The target was a bacterial DUF1858 domain-containing protein, with this sequence: MKELDLNLTLYQLVQSYPEILDIMFRLGFKEIKAPGMLQTAGRYMTIPKGAKLKKIPLEQIIQAFENVGFTVVGGK

The starting binder was a nanobody, numbered here sequentially along its chain: EVQLVESGGGLVQPGRSLTLSCAASGFTFSDGFSGWYRQAPGKQRELVAAIVRTIIDYADSVKGRFTISRDNAKNSIYLQMNSLRPEDTALYYCAAHDFALDKFYWGQGTQVTVSS

Predicted complex (target, then binder):
């Protein structure tokens, strides 16, 4: 079972499930793959914060992850 | 319009030090991602050091020798390069990323050559 905890940082999530990097890239987070970005900004950023910053509906992101087998938790 | 202006490159002998500087206009370093990248001939551009707020990341090859810092009052970042080696020879780029626009900005690059 793959769990996407919305309270975790992008860095923590990608450490657990490396495929999250590619999924976030496809959802519009194009610079997440830039060298150093995950290791620095990714230690602050969560999926809800990133969604708000980029004005991408959080529900869209959640659905995309659920469609590929993640169970989304947290984030209230 | 964002502009990043690097300076401080040059030719130095192995074991010596250089300090690179990058001043920004149109972008506030304290609010976003910034850092230094380098590209040696025939190689891909690689991260040297990055800073976001108080978090810093270094390439393994420069840890302990290079230090990135940020001066918010001058809206500038710096790279102190100590114990330089010939393999540090590269074109060094200042970079910044605007999280809202999801866009990287790059300087023109400053050449560092480490040779006897």

Every structure and outcome you will meet was predicted by computer, and none has been checked at the bench.

The first variant, T54G+F99V, was predicted to be a poorer binder than the starting design. It stripped the side chain from a CDR2 position and traded a CDR3 aromatic ring for a small branched group. Neither nanobody could be placed reliably on the target, so contacts could not explain the loss, and neither change could take the blame alone. The starting design remained the incumbent, our best so far.

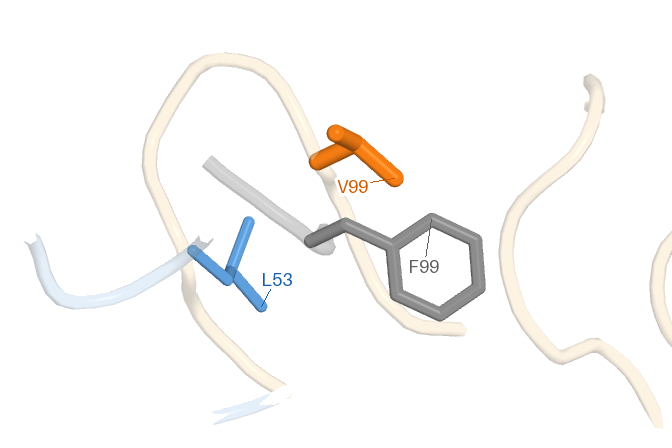
F99V near target L53, with the old binder laid onto the new pose, the old side chain in gray, the new one in orange and the target's residues in blue. These views use one predicted model apiece and draw its polar contacts as dashes; the text goes by what most predictions agree on, which may be fewer bonds.

A50Q was expected to impair binding. It put a longer, polar side chain in place of a CDR2 methyl group, but with no trustworthy pose before or after, the cause stayed unclear. A50 was kept.

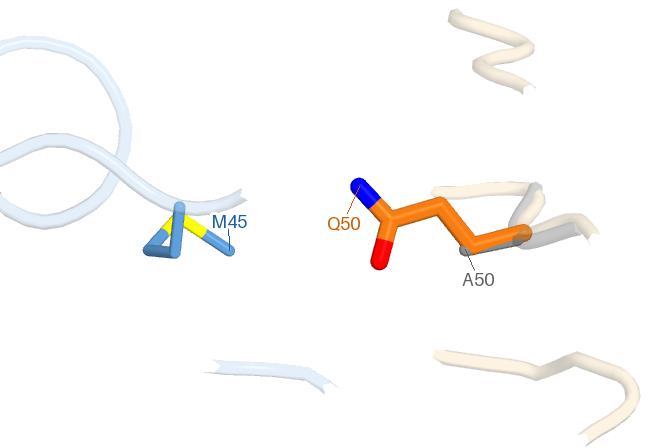
A50Q and target M45, with the old binder overlaid on the new pose.

With D57F in place, predicted binding stayed about level. Exchanging this CDR2 acid for a hydrophobic ring left the binder's placement unresolved, and the change was dropped.

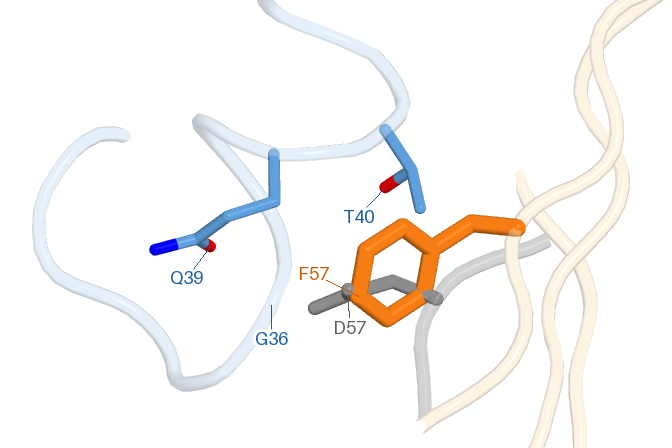
D57F with target G36, Q39 and T40.

Next door in CDR2, the computed outcome for I56S was roughly a wash. A small hydroxyl side chain replaced a greasy one, again without a dependable picture of the complex. The starting design was still the incumbent.

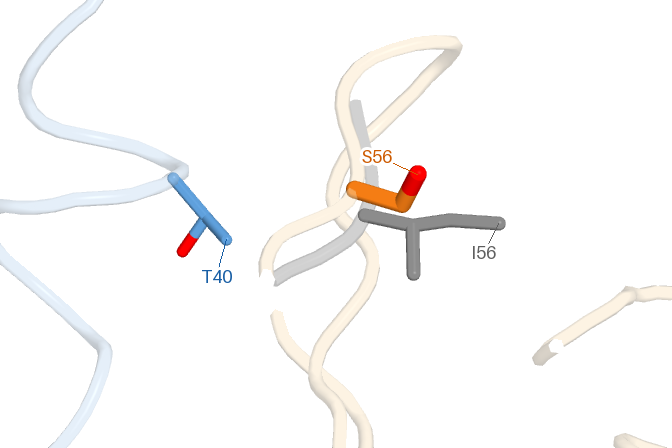
I56S with target T40.

Were T54Y+F104T made, recognition of the target was expected to deteriorate. This pair added an aromatic ring to CDR2 and removed one from CDR3. The pose remained too uncertain to interpret, and both changes were set aside.

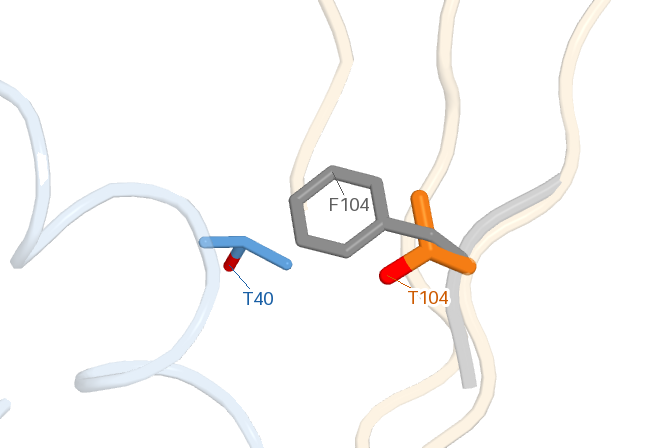
F104T and target T40, with the old binder superimposed on the new pose.

Against the incumbent, D57N was predicted to give a better binder. The nanobody now settled into a credible pose, with its N57 resting against target Q39. Asparagine is close to aspartate in shape but carries no charge. Since phenylalanine had also removed the charge, to no benefit, we might infer that a compact, neutral, polar group suited the neighboring glutamine. D57N was carried forward.

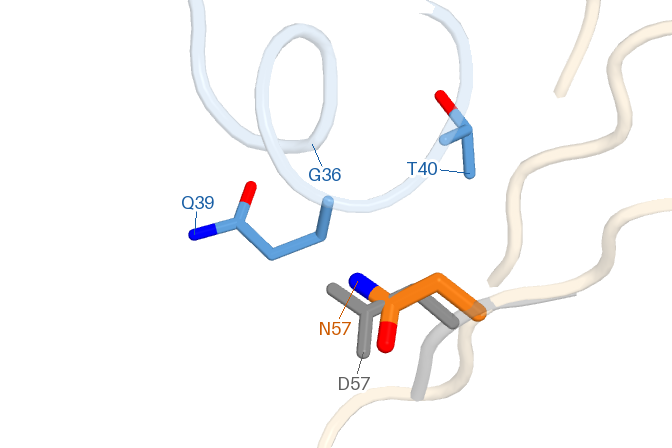
D57N with target G36, Q39 and T40.

V52F was predicted to improve binding, and by a large margin. In CDR2, valine had lain against target T40 and A41. Phenylalanine kept those contacts and reached target Y44 as well, while binder F33 in CDR1 gained a contact with target G36. The likely explanation was that the broad ring covered a surface valine was too short to span, and gave the tyrosine an aromatic partner. V52F joined D57N in the incumbent.

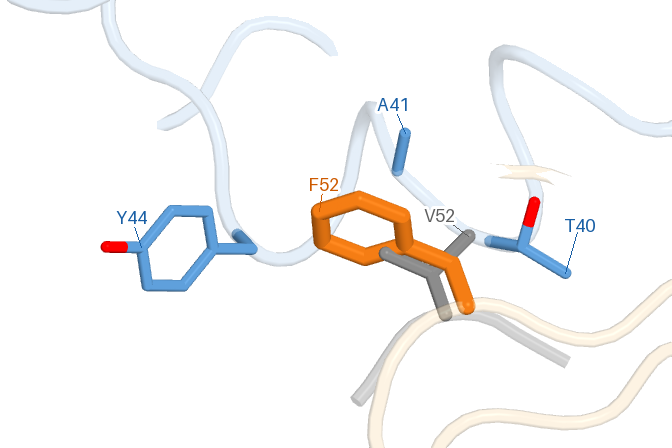
V52F with target T40, A41 and Y44.

With F52L+H97I in place, predicted binding fell sharply. Binder F52 had covered target T40, A41 and Y44, and H97 in CDR3 had leaned on target E31 and M37. Once both rings became branched aliphatic groups, the pose was no longer reliable. Flat side chains may have mattered at either site, but this variant could not tell us which. The incumbent stood.

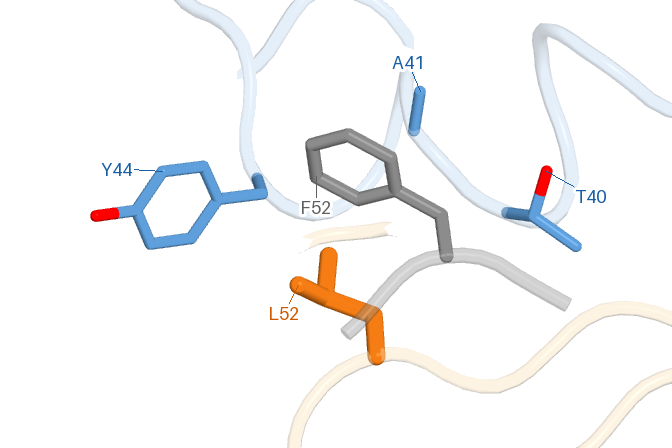
F52L with target T40, A41 and Y44.

The computed outcome for F33W+F104M, relative to the incumbent, was a heavy loss. Binder F33 had touched target G36 and M37. Tryptophan kept M37 and made a hydrogen bond to target T40, but gave up G36. In CDR3, F104 had sat against target A34 and M37, which methionine only grazed. Looser packing plausibly outweighed the new hydrogen bond, though the two changes were not separated. Both phenylalanines stayed.

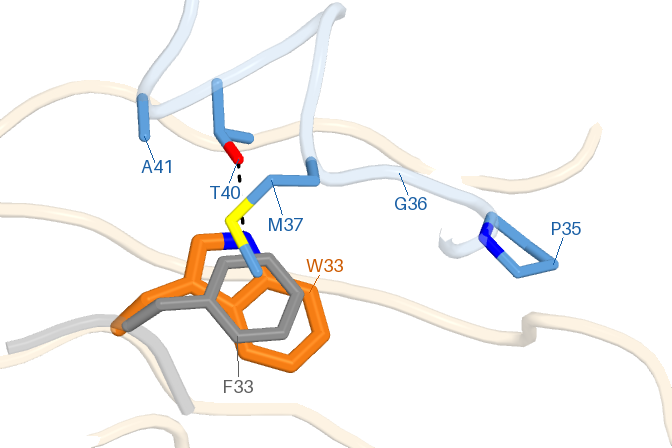
F33W with target P35, G36, M37, T40 and A41.

With D102W, recognition of the target was expected to worsen. This CDR3 aspartate had mixed surroundings: a salt bridge to target K54, but also the negative charge of target E31 close by. Tryptophan lay against target E31, L53 and K54 and hydrogen-bonded to the L53 backbone, while binder I55 picked up target Y44. So added contacts and relief from a like charge were not enough. Perhaps the salt bridge was worth more, and D102 was retained.

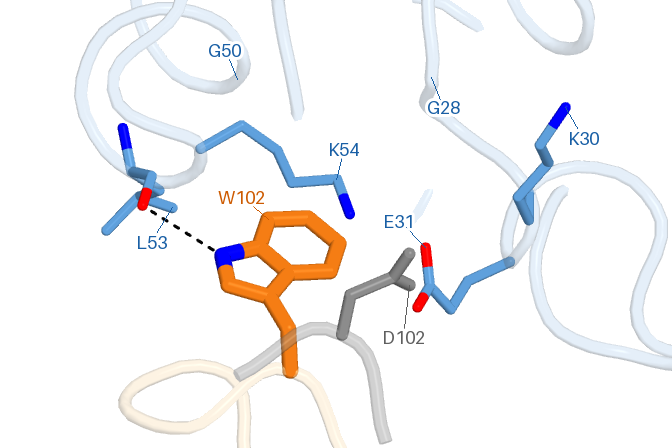
D102W with target residues including E31, L53 and K54.

Set against the incumbent, I55A+H97F was predicted to make a better binder. In CDR2, isoleucine had touched target T40 and R43, and alanine kept only T40. In CDR3, phenylalanine met target E31 and M37, just as histidine had. Elsewhere, binder T54 gained hydrogen bonding to target Y44, including through backbone, and binder D102 now nestled against target K54.

The smaller residue at 55 may have let CDR2 settle, and the less polar ring at 97 may have suited the methionine, but neither change was tested alone. Both entered the incumbent, alongside V52F and D57N.

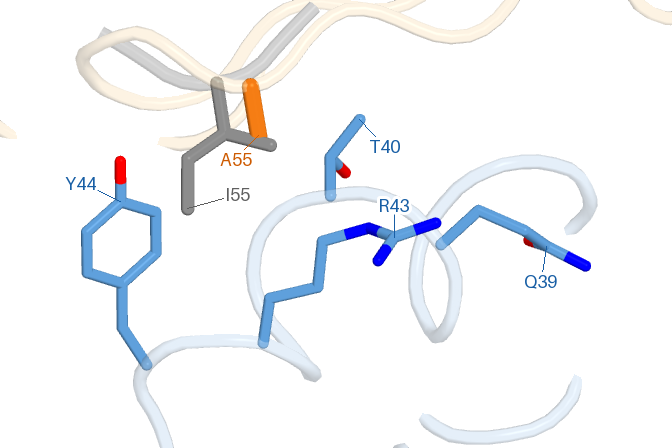
I55A with target Q39, T40, R43 and Y44.

R53K was expected to make little difference to binding. Arginine and lysine at this CDR2 position both lay against target Y44. Each offers a long hydrocarbon stem with a positive tip, which suggested that arginine's particular head group was dispensable. The incumbent kept R53.

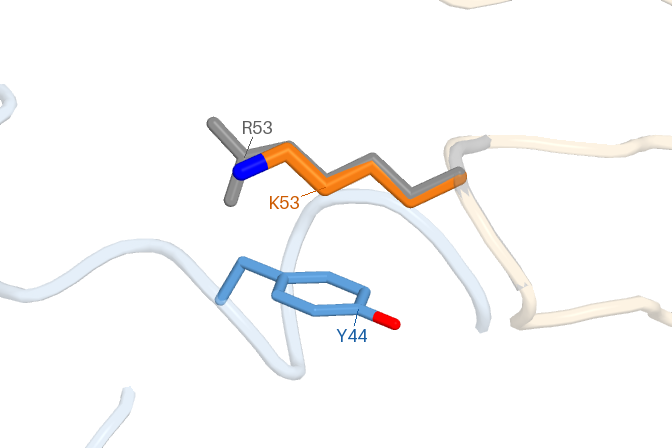
R53K with target Y44.

With A50H in place, modelled binding dropped steeply. The binder's alanine had sat against target G36, and with histidine the nanobody could no longer be placed with confidence. Glycine lets a partner come right up to the backbone, so there was presumably room for a methyl group but not for a ring. The earlier loss with glutamine fitted that reading, although it came without a reliable pose. A50 stayed.

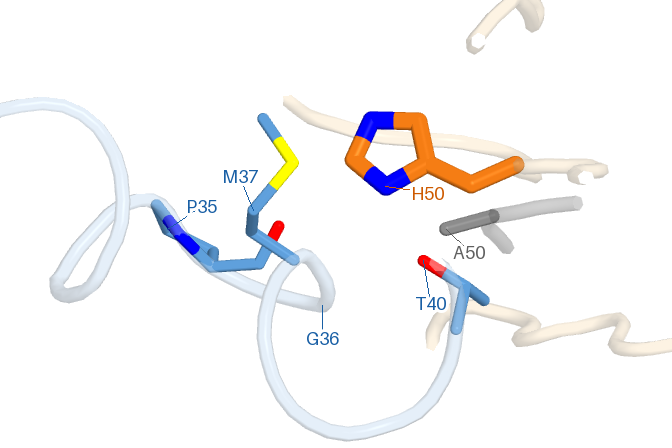
A50H with target P35, G36, M37 and T40.

For F33R, the predicted outcome against the incumbent was a large loss. Arginine kept the contact with target M37 and formed hydrogen bonds to target T40 and to the backbone of target P35 and G36. But the ring's packing against G36 was gone, binder Y37 lost its own hydrogen bond to the P35 backbone, and binder D102 no longer pressed against target K54.

It seemed that the new bonds did not repay the cost of bringing a charge into a largely nonpolar patch and disturbing other contacts. Notice that tryptophan here had also gained a bond to T40 while losing the packing on G36. F33 was kept.

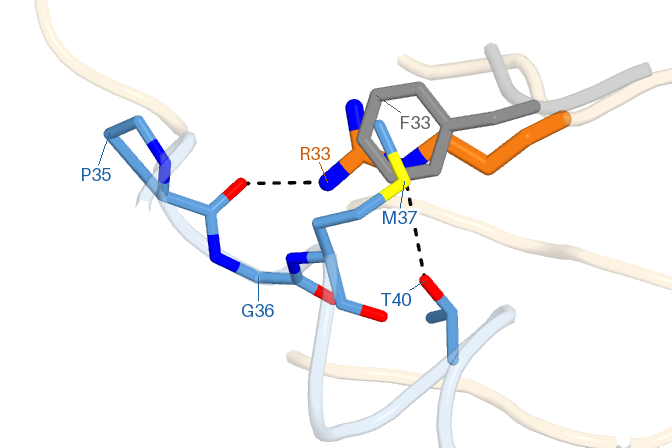
F33R with target P35, G36, M37 and T40.

Were F52N+F97L made, recognition was expected to deteriorate badly. Binder F52 had spanned target T40, A41 and Y44, and binder F97 had met target E31 and M37. With a small amide and an aliphatic side chain in their places, no convincing pose remained. As before, both rings went together, so their separate contributions to the loss were unknown. The variant was discarded.

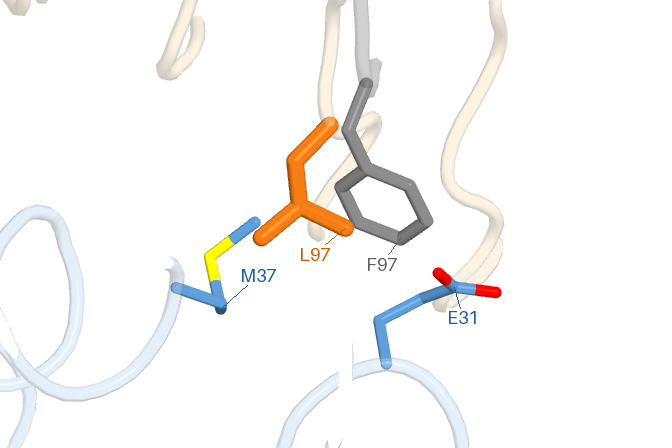
F97L with target E31 and M37.

Compared with the incumbent, G32A+R53K was predicted to leave binding essentially unchanged. Position 32 in CDR1 made no lasting contact with the target as either glycine or alanine, and lysine again stood in for arginine against target Y44. Neither change was adopted.

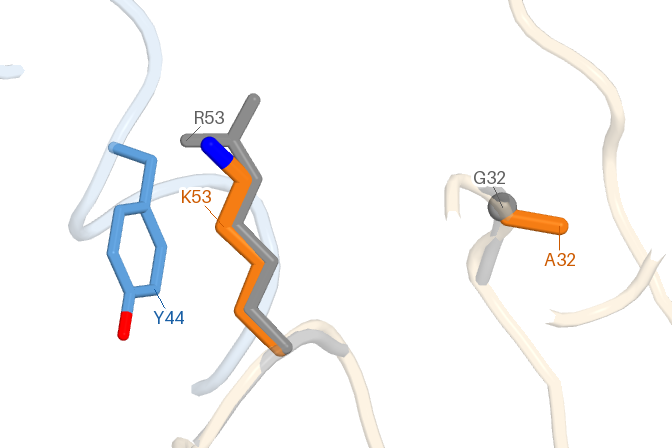
G32A+R53K with target Y44.

The best design overall therefore carried V52F+I55A+D57N+H97F. It was predicted to bind far better than the starting nanobody, and its interface was modelled with confidence.

Its sequence was: EVQLVESGGGLVQPGRSLTLSCAASGFTFSDGFSGWYRQAPGKQRELVAAIFRTAINYADSVKGRFTISRDNAKNSIYLQMNSLRPEDTALYYCAAFDFALDKFYWGQGTQVTVSS

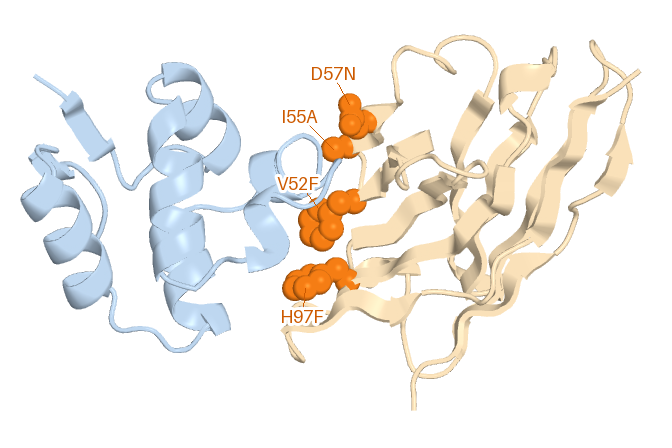
The whole final complex, with the target in pale blue, the binder in pale orange and the side chains that differ from the start as orange spheres.

So what did this target want from a binder? The predictions favored aromatic packing over the target's loop from A34 to T40 and the helix that follows. The clearest case was binder F52, reaching across target T40 and A41 to Y44. Binder F33, F97, F99 and F104 gathered around target M37, whose flexible, sulfur-bearing side chain is a natural partner for rings. Of those phenylalanines, only F33 was tested by a change on its own.

Around that core, the predictions favored a small residue at binder position 50, facing target G36, and a neutral amide at 57, beside target Q39. Alanine at 55 was favored in company with F97. Framework residues Y37 and L47 met target P35, with Y37 hydrogen-bonding to its backbone, while binder T54 hydrogen-bonded to target Y44 and the acid at binder 102 paired with target K54. There was some freedom too: arginine or lysine served at binder 53, and glycine or alanine at 32.

What the predictions disfavored in the binder was bulk at 50, arginine at 33, tryptophan in place of the acid at 102, removing the rings at 52 and 97 together, and exchanging the phenylalanines at 33 and 104 for tryptophan and methionine. Above all, they favored keeping close-fitting rings and the salt bridge over trading them for extra hydrogen bonds.